# Fitting a Three-Helix Face to a Histidine Phosphatase Family Protein

The target surface covered here is a mixed one. Exposed nonpolar side chains sit in its middle, and acidic and basic residues surround them, so a binder has to fill the first and pair with the second. The target is a histidine phosphatase family protein from a Chloroflexota bacterium, and the binder is a 91-residue minibinder.

Target sequence: MGVAYVVRHAKAGDRSDWSGDDRARPLTKSGQRQAEALAGMLEGEAIDRILSSGYLRCVQTVEPLATHLKLSVEPVKELEEGAGGDSVLRLMQKLRGRNLVLCTHGDVVEELLERLIAQGLLPRARAKMEKGSTWVLEETSGKITAARYLAAP

Starting binder sequence: MSEEERLLEEIREASEEEAEVAGVSRSFGTFLQSEIRHQLDEAMSAEEIEEYAREELEALREYFPEFTPEAIDRMAEEAREIARRVIALRQ

The two are predicted to dock like this:
């Protein structure tokens, strides 16, 4: 049995105000405060690995937690924008039995939640996904058995 | 552990160390390492990746004043070195 903490990146700047590559668009100051608070929320959990989309805003979201836990943030393509909800499920199956933090984007979380709704693991009315929020997914042998929501800090 | 997995782990650790030496958050090292791999998949040379990294880091200066010209130079040069190591592994 393992647990996956699926984190949607914290608040980032408005795309219209950003002049660089979107992959480099950083967290706002409020997003940085959310990242610090997230570390406090999860610091007591037994976490084996922290994986993230390589987009800067995702890496920034989980960096304070990684520092506190003395872990590295591992960038993976499976969590990038456009990867799809099935990428999260495949990653959880590959790393089954481990306690994971998986930081990703809204589109990926949305597709993941559609899968969970289809499986009867949560009603649509509870399928929230605020920036900076966390879905806690319990799995057994790579199959998700429970899902609960931690609101964005 | 595969040879590529070992290199990726080594690169990740080096990127964190170089960010610390440059005086910036580890986040930027991790981001840059991921970006380099994307640009190599687009067939950029190590020299082109260095210039790409400089442009991206320059865009961040308005938001993160710790990106001095010296920090940008250091990190962009490290991006070239990382790119060279990945290119060599893939040959």
């Amino acid at each position: 049995m393992g647990v996956a903490y699926v984190v949607r990146h914290a608040k980032a700047g408005d795309r219209s105000d950003w002049s660089g590559d979107d992959r480099a668009r950083p967290l706002t100051k409020s997003g940085q405060r959310q990242a610090e608070a997230l570390a406090g929320m999860l610091e007591g959990e037994a976490i084996d690995r922290i994986l993230s989309s390589g987009y800067l805003r995702c890496v920034q979201t989980v960096e304070p937690l990684a520092t506190h836990l003395k872990l590295s943030v591992e960038p993976v393509k499976e969590l990038e924008e456009g990867a799809g909800g099935d990428s999260v499920l495949r990653l959880m199956q590959k790393l089954r039995g481990r306690n994971l933090v998986l930081c990703t984007h809204g589109d990926v979380v949305e597709e993941l939640l559609e899968r969970l709704i289809a499986q009867g693991l949560l009603p649509r009315a509870r399928a929230k996904m605020e920036k900076g929020s966390t879905w806690v997914l319990e799995e057994t042998s790579g199959k998700i058995t429970a899902a609960r929501y931690l609101a964005a800090p | 552990m595969s040879e590529e997995e070992r290199l990726l782990e080594e690169i990740r650790e080096a990127s964190e160390e170089e960010a610390e030496v440059a005086g910036v958050s580890r986040s930027f090292g991790t981001f840059l390492q991921s970006e380099i791999r994307h640009q190599l998949d687009e067939a950029m040379s190590a020299e082109e990746i260095e210039e790409y990294a400089r442009e991206e880091l320059e865009a961040l200066r308005e938001y993160f004043p710790e990106f001095t010209p010296e920090a940008i130079d250091r990190m962009a040069e490290e991006a070239r070195e990382i790119a060279r190591r990945v290119i060599a592994l893939r040959q």

On the target, W18, P26, L56 and V59 supply most of the nonpolar surface. Around them lie the acidic D21, E63, E74 and E80, the basic R23 and K77, and a loop running through S72, V73 and P75. The binder meets this surface with helices 1, 2 and 3 and a loop residue, F64. Its F28 and F31 reach L56, A59 and L60 meet W18, and E35 and D41 form salt bridges with R23 and K77.

Every structure and every effect on binding described below was computed by a structure prediction model, and none was measured in the laboratory. Each mutant is compared with the incumbent, the best design so far, and its substitutions are kept only if it replaces that incumbent.

## F to E at position 64

Binder residue F64 lies in the loop after helix 3, where its ring rests against the target's P26. The substitution puts a negatively charged side chain there.

The mutant is a poorer predicted binder, and the incumbent stays. E64 has no steady contact with the target. The likely reason is that a charged side chain is a poor replacement for an aromatic ring beside nonpolar P26.

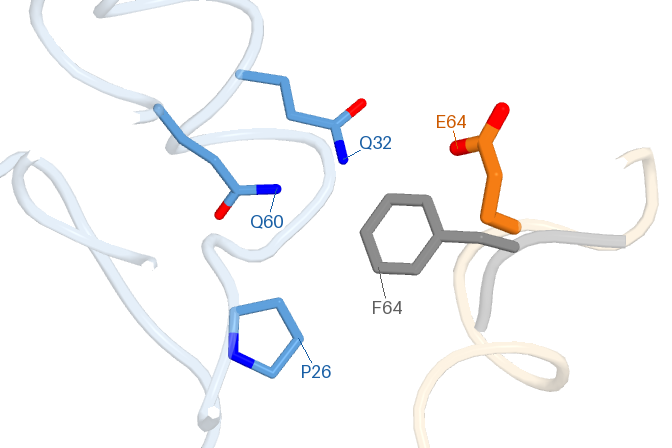
Close-up of F to E at position 64, with the old side chain gray, the new one orange, and target residues P26, Q32 and Q60 blue. Here and below, any dashes link polar atoms that lie close in one sampled model; some don't hold up in repeat predictions, and the text doesn't count them.

## R to M at 26, F to L at 31, D to N at 41

All three residues are on helix 2. R26 forms a salt bridge with the target's E63 and hydrogen bonds to T67 and the backbone of L71. F31 touches R23, A24 and L56, and D41 forms a salt bridge with K77. The substitutions remove two charges and one aromatic ring.

Together they are predicted to diminish binding by a large margin, so none is kept. The model gives no reliable placement for this mutant, so its contacts cannot be compared. Lost charge pairing is a plausible cause, but the three effects cannot be separated.

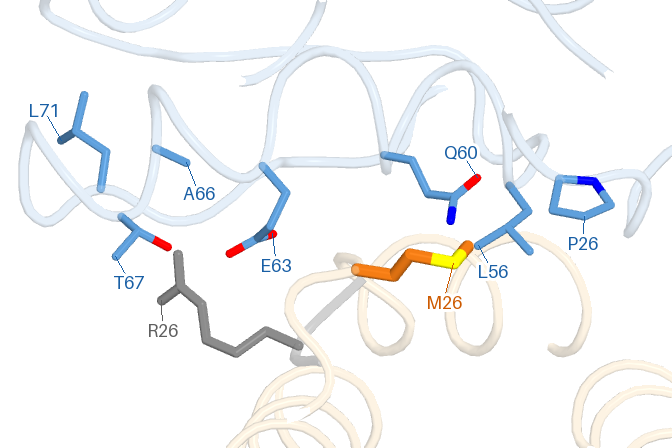
Close-up of R to M at position 26, laid onto the earlier design's pose, with target residues P26, L56, Q60, E63, A66, T67 and L71.

## E to R at position 16

E16, on helix 1, hydrogen-bonds to the target's S72. The substitution reverses its charge.

This mutant is a better predicted binder and becomes the incumbent, carrying R16 forward. R16 forms a salt bridge with E63 and still touches S72. Nearby, R26 gives up its own salt bridge with E63 and its bond to the L71 backbone, H38 loses a hydrogen bond to E80, and T30 gains one to E63. The gain probably reflects a positive charge placed within reach of an acidic residue.

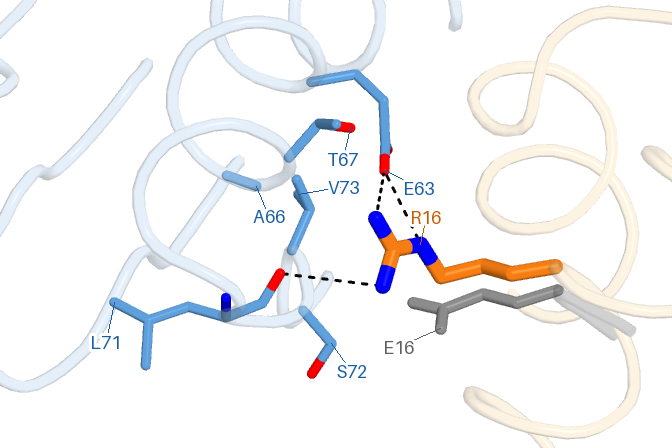
Close-up of E to R at position 16, with target residues E63, A66, T67, L71, S72 and V73.

## R to N at position 12

R12, also on helix 1, lies against the target's E74. Asparagine is shorter and uncharged, but still polar.

Binding is predicted to improve again, and N12 joins R16 in the new incumbent. The N12 side chain hydrogen-bonds to the backbone of V73. Elsewhere, E5 forms a salt bridge with K94, E13 hydrogen-bonds to S72, and R26 regains its salt bridge with E63, while T30 loses contacts with E63 and V73. A small polar side chain seems to suit this loop, though the changes elsewhere may contribute.

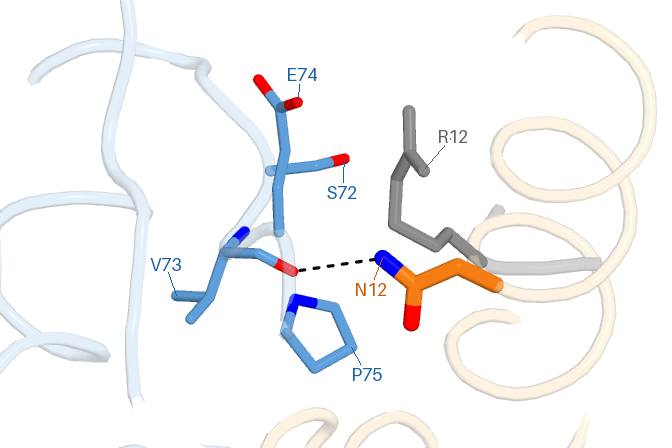
Close-up of R to N at position 12, with target residues S72, V73, E74 and P75.

## F to I at position 28

F28 presses its ring against the target's L56 from helix 2. Isoleucine is also nonpolar, but smaller and not aromatic.

The mutant is a far poorer predicted binder, and F28 stays. I28 still touches L56, so the contact survives in name. E13 loses its bond to S72 and R26 its bond to T67, while H38 and Y63 gain contacts. The smaller side chain probably fills less of the space beside L56.

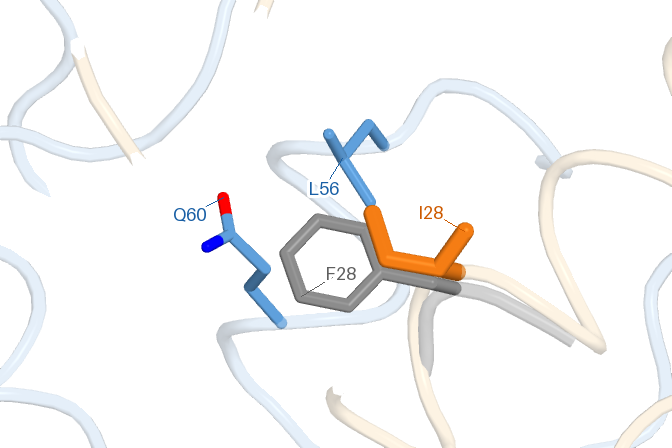
Close-up of F to I at position 28, with target residues L56 and Q60.

## R to P at position 26

In the incumbent, R26 forms a salt bridge with the target's E63 and a hydrogen bond to T67. Proline can make neither with its side chain.

Predicted binding is essentially unchanged, so the incumbent stays. P26 of the binder has only a slight contact with E63, while N12 gains contact with P75 and H38 a hydrogen bond to E80. The loss may be tolerated because R16 still pairs with E63.

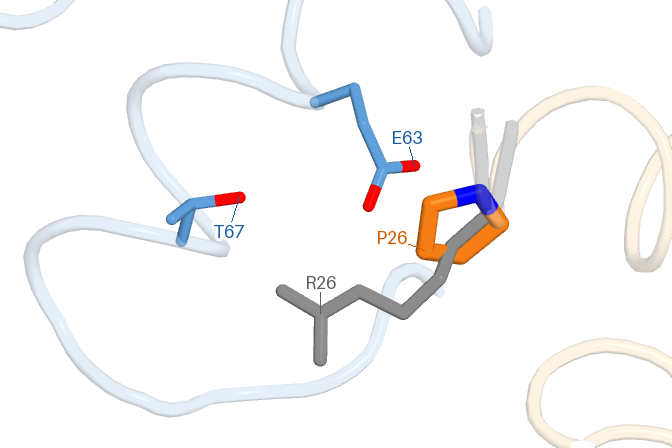
Close-up of R to P at position 26, with target residues E63 and T67.

## F to L at 28, Y to F at 63, F to I at 64

F28 touches the target's L56, Y63 on helix 3 lies against W18, and F64 meets P26. The substitutions remove two aromatic rings and one hydroxyl group.

This triple mutant is predicted to bind far less well, and nothing is carried forward. L28 keeps L56, and F63 touches both W18 and P26, but I64 has no steady contact. R16 also loses its salt bridge with E63. Loss of aromatic surface is a reasonable suspicion, but the mutant does not show which substitution matters most.

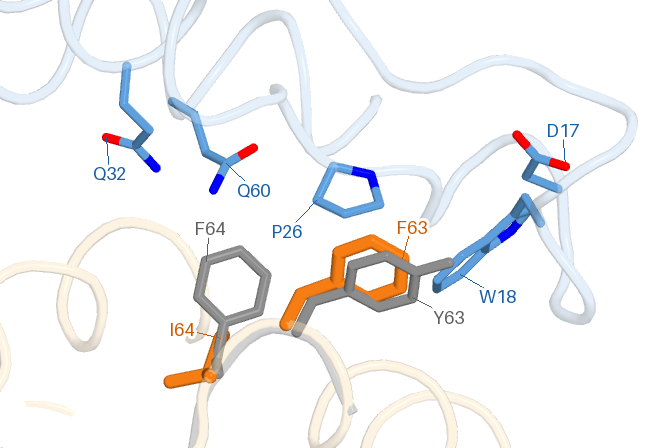
Close-up of Y to F at position 63 and F to I at position 64, with target residues D17, W18, P26, Q32 and Q60.

## D to E at 41, E to N at 56, F to K at 64

D41 forms a salt bridge with the target's K77. E56, on helix 3, sits close to D21, a residue of the same charge, and F64 rests on P26.

The mutant is a much poorer predicted binder, leaving the incumbent in place. E41 keeps the salt bridge, and N56 gains a hydrogen bond to the backbone of D21 and a contact with A24. K64, however, has no steady contact, and two polar contacts from helix 1 disappear. A charged side chain beside P26 may be part of the problem, although the substitutions were not tested separately here.

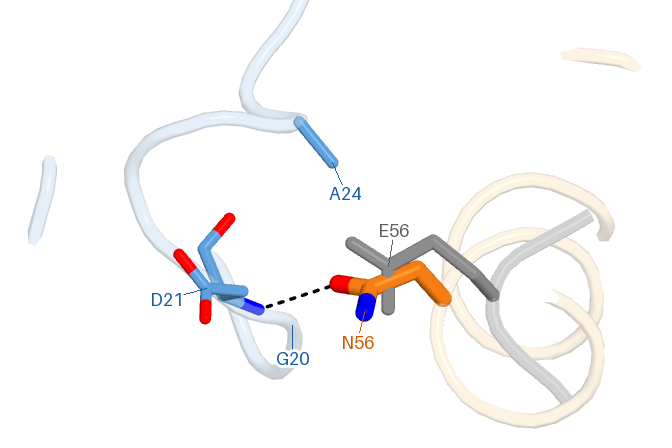
Close-up of E to N at position 56, with target residues G20, D21 and A24.

## R to S at 16, R to S at 26, S to V at 27

R16 and R26 both form salt bridges with the target's E63, and S27 touches Q60 and E63. Two positive charges are removed, and a small polar residue becomes a larger nonpolar one.

Binding is predicted to diminish greatly, so all three original residues remain. S16 has no steady contact, S26 hydrogen-bonds to E63, and V27 adds V59 to its neighbors. The mutant leaves E63 without a salt bridge from either arginine, which may explain the drop, but V27 cannot be ruled out.

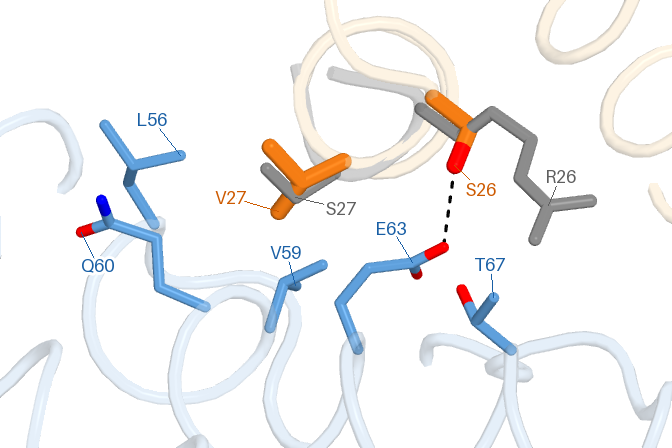
Close-up of S to V at position 27 and R to S at position 26, with target residues L56, V59, Q60, E63 and T67.

## E to R at 9, S to A at 27, I to H at 82

E9, on helix 1, sits near the target's E74, which has the same charge. S27 touches Q60 and E63, and I82 on helix 4 has no steady contact.

This mutant is a better predicted binder, and all three substitutions enter the incumbent. A27 keeps its neighbors and adds V59. R9 now lies near R49, again a like charge, and H82 still has no contact. R37 gains a salt bridge with E80, while E5 loses its own with K94. Nonpolar A27 beside V59 may help, but the credit cannot be divided.

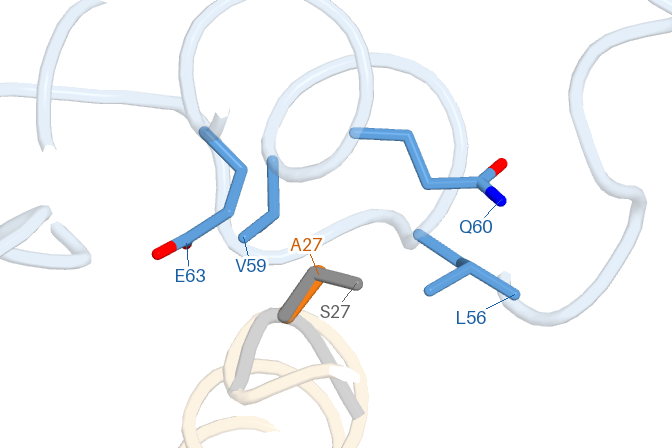
Close-up of S to A at position 27, with target residues L56, V59, Q60 and E63.

## Y to R at position 52

Y52, on helix 3, hydrogen-bonds to the target's D21. Arginine brings a positive charge to this acidic neighbor.

The mutant matches the incumbent in predicted binding and does not replace it. R52 forms a salt bridge with D21, so one polar contact has probably just been exchanged for another.

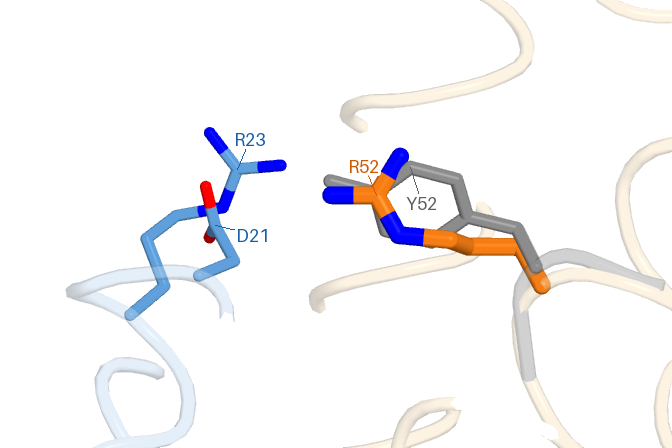
Close-up of Y to R at position 52, with target residues D21 and R23.

## F to Y at position 64

F64 still rests against the target's P26. Tyrosine keeps the ring and adds a hydroxyl group.

Predicted binding hardly moves, and F64 is retained. Y64 stays on P26 and gains a hydrogen bond to Q60, while A27 loses contact with V59. Keeping the aromatic ring probably explains why the substitution is tolerated.

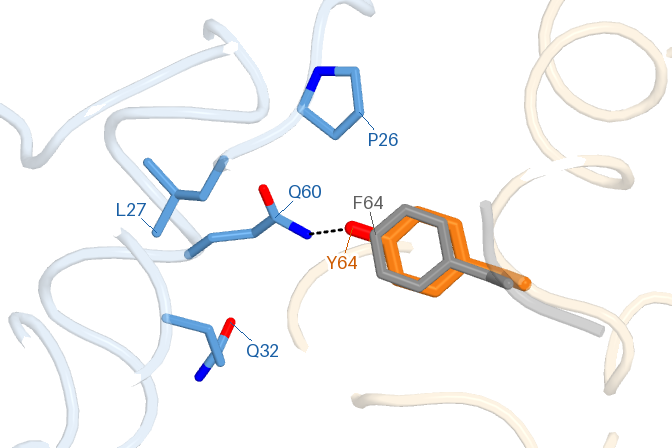
Close-up of F to Y at position 64, with target residues P26, L27, Q32 and Q60.

## Y to F at position 52

Here the hydroxyl group of Y52, and with it the hydrogen bond to the target's D21, is removed.

The result is about level with the incumbent, which stays. F52 still lies against D21, so the hydrogen bond appears to add little to predicted binding.

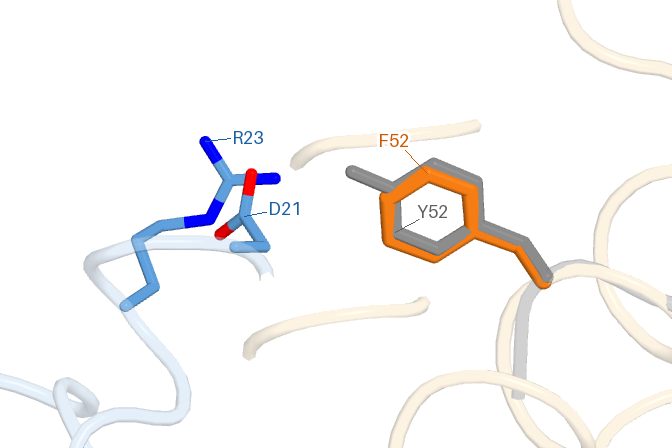
Close-up of Y to F at position 52, with target residues D21 and R23.

## R to N at 9, R to G at 26, F to L at 28

R9 sits near the target's R49, R26 now has only a slight contact with E63, and F28 covers L56.

The mutant is a poorer predicted binder, and none of its substitutions is kept. N9 lightly contacts E74, G26 stays near E63, and L28 still touches L56. R37 loses its salt bridge with E80, and Y52 its bond to D21. The smaller, nonaromatic L28 may be responsible, but the mutant does not isolate it.

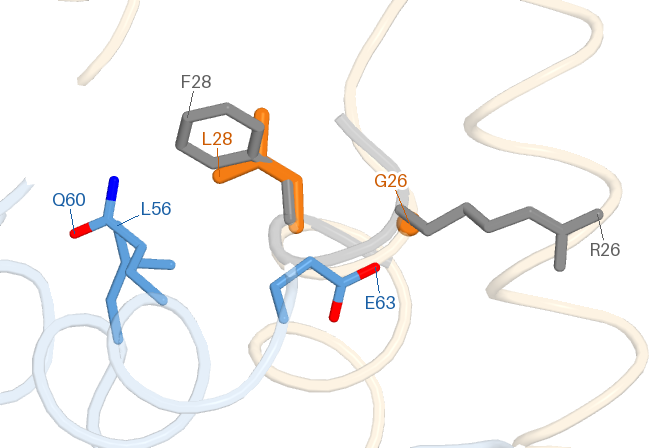
Close-up of F to L at position 28 and R to G at position 26, with target residues L56, Q60 and E63.

## E to N at position 13

E13, on helix 1, hydrogen-bonds to the target's S72. Asparagine is polar but carries no charge.

Predicted binding is about the same, so E13 stays. N13 also hydrogen-bonds to S72, which suggests that polarity matters more than charge here.

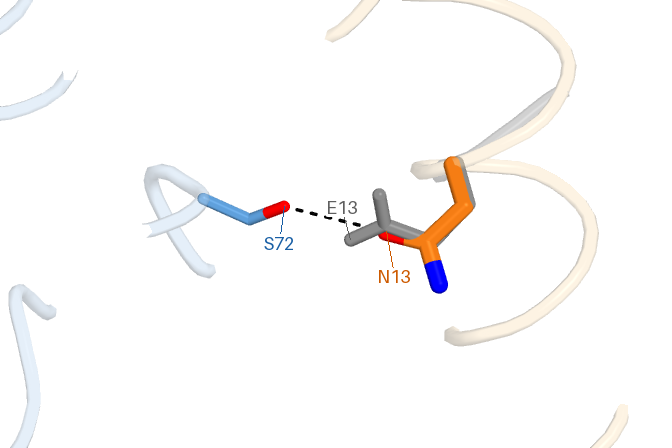
Close-up of E to N at position 13, with target residue S72.

## The best design

The best design is the incumbent that combines R9, N12, R16, A27 and H82. It is a far better predicted binder than the starting design, and its interface is modelled with confidence.

Final binder sequence: MSEEERLLREINEASREEAEVAGVSRAFGTFLQSEIRHQLDEAMSAEEIEEYAREELEALREYFPEFTPEAIDRMAEEAREHARRVIALRQ

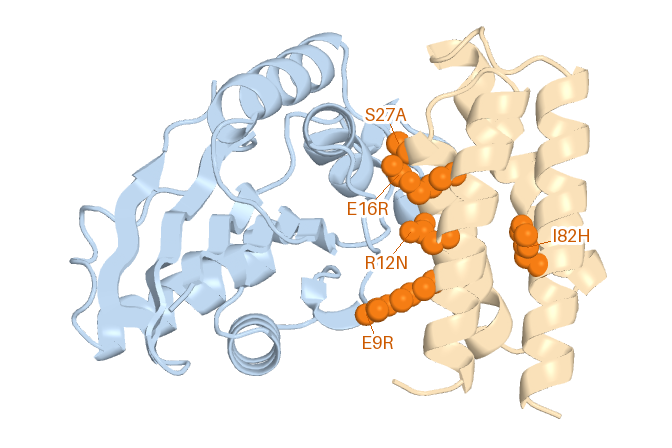
The whole final complex, with the target pale blue, the binder pale orange, and side chains that differ from the start shown as orange spheres.

## What this target wants from a binder

The predictions favor an aromatic residue on helix 2 facing the target's L56. At position 28, phenylalanine outperforms isoleucine in a direct comparison, and both mutants containing leucine fare worse, though with other substitutions present. Near P26, position 64 also favors an aromatic ring: tyrosine is tolerated, glutamate is not, and isoleucine and lysine appear only in poorer combinations.

On helix 1, the predictions favor a positive charge at position 16, within reach of E63, and a small polar residue at position 12, beside the V73 backbone. Position 13 accepts either glutamate or asparagine next to S72.

Other positions are more forgiving or less certain. Position 52 accepts tyrosine, phenylalanine or arginine near D21. Position 26 tolerates proline while R16 is present. Alanine at 27 belongs to a successful combination, but its own share is unknown, as are those of R9 and H82. Keeping F31 and D41 is the cautious choice, since replacing them was tried only in combinations that did badly.

What to avoid, on these predictions, is trimming the aromatic residue over L56 or placing a charge against P26. A contact that survives on paper is not enough: I28 still touches L56, yet its predicted binding falls sharply.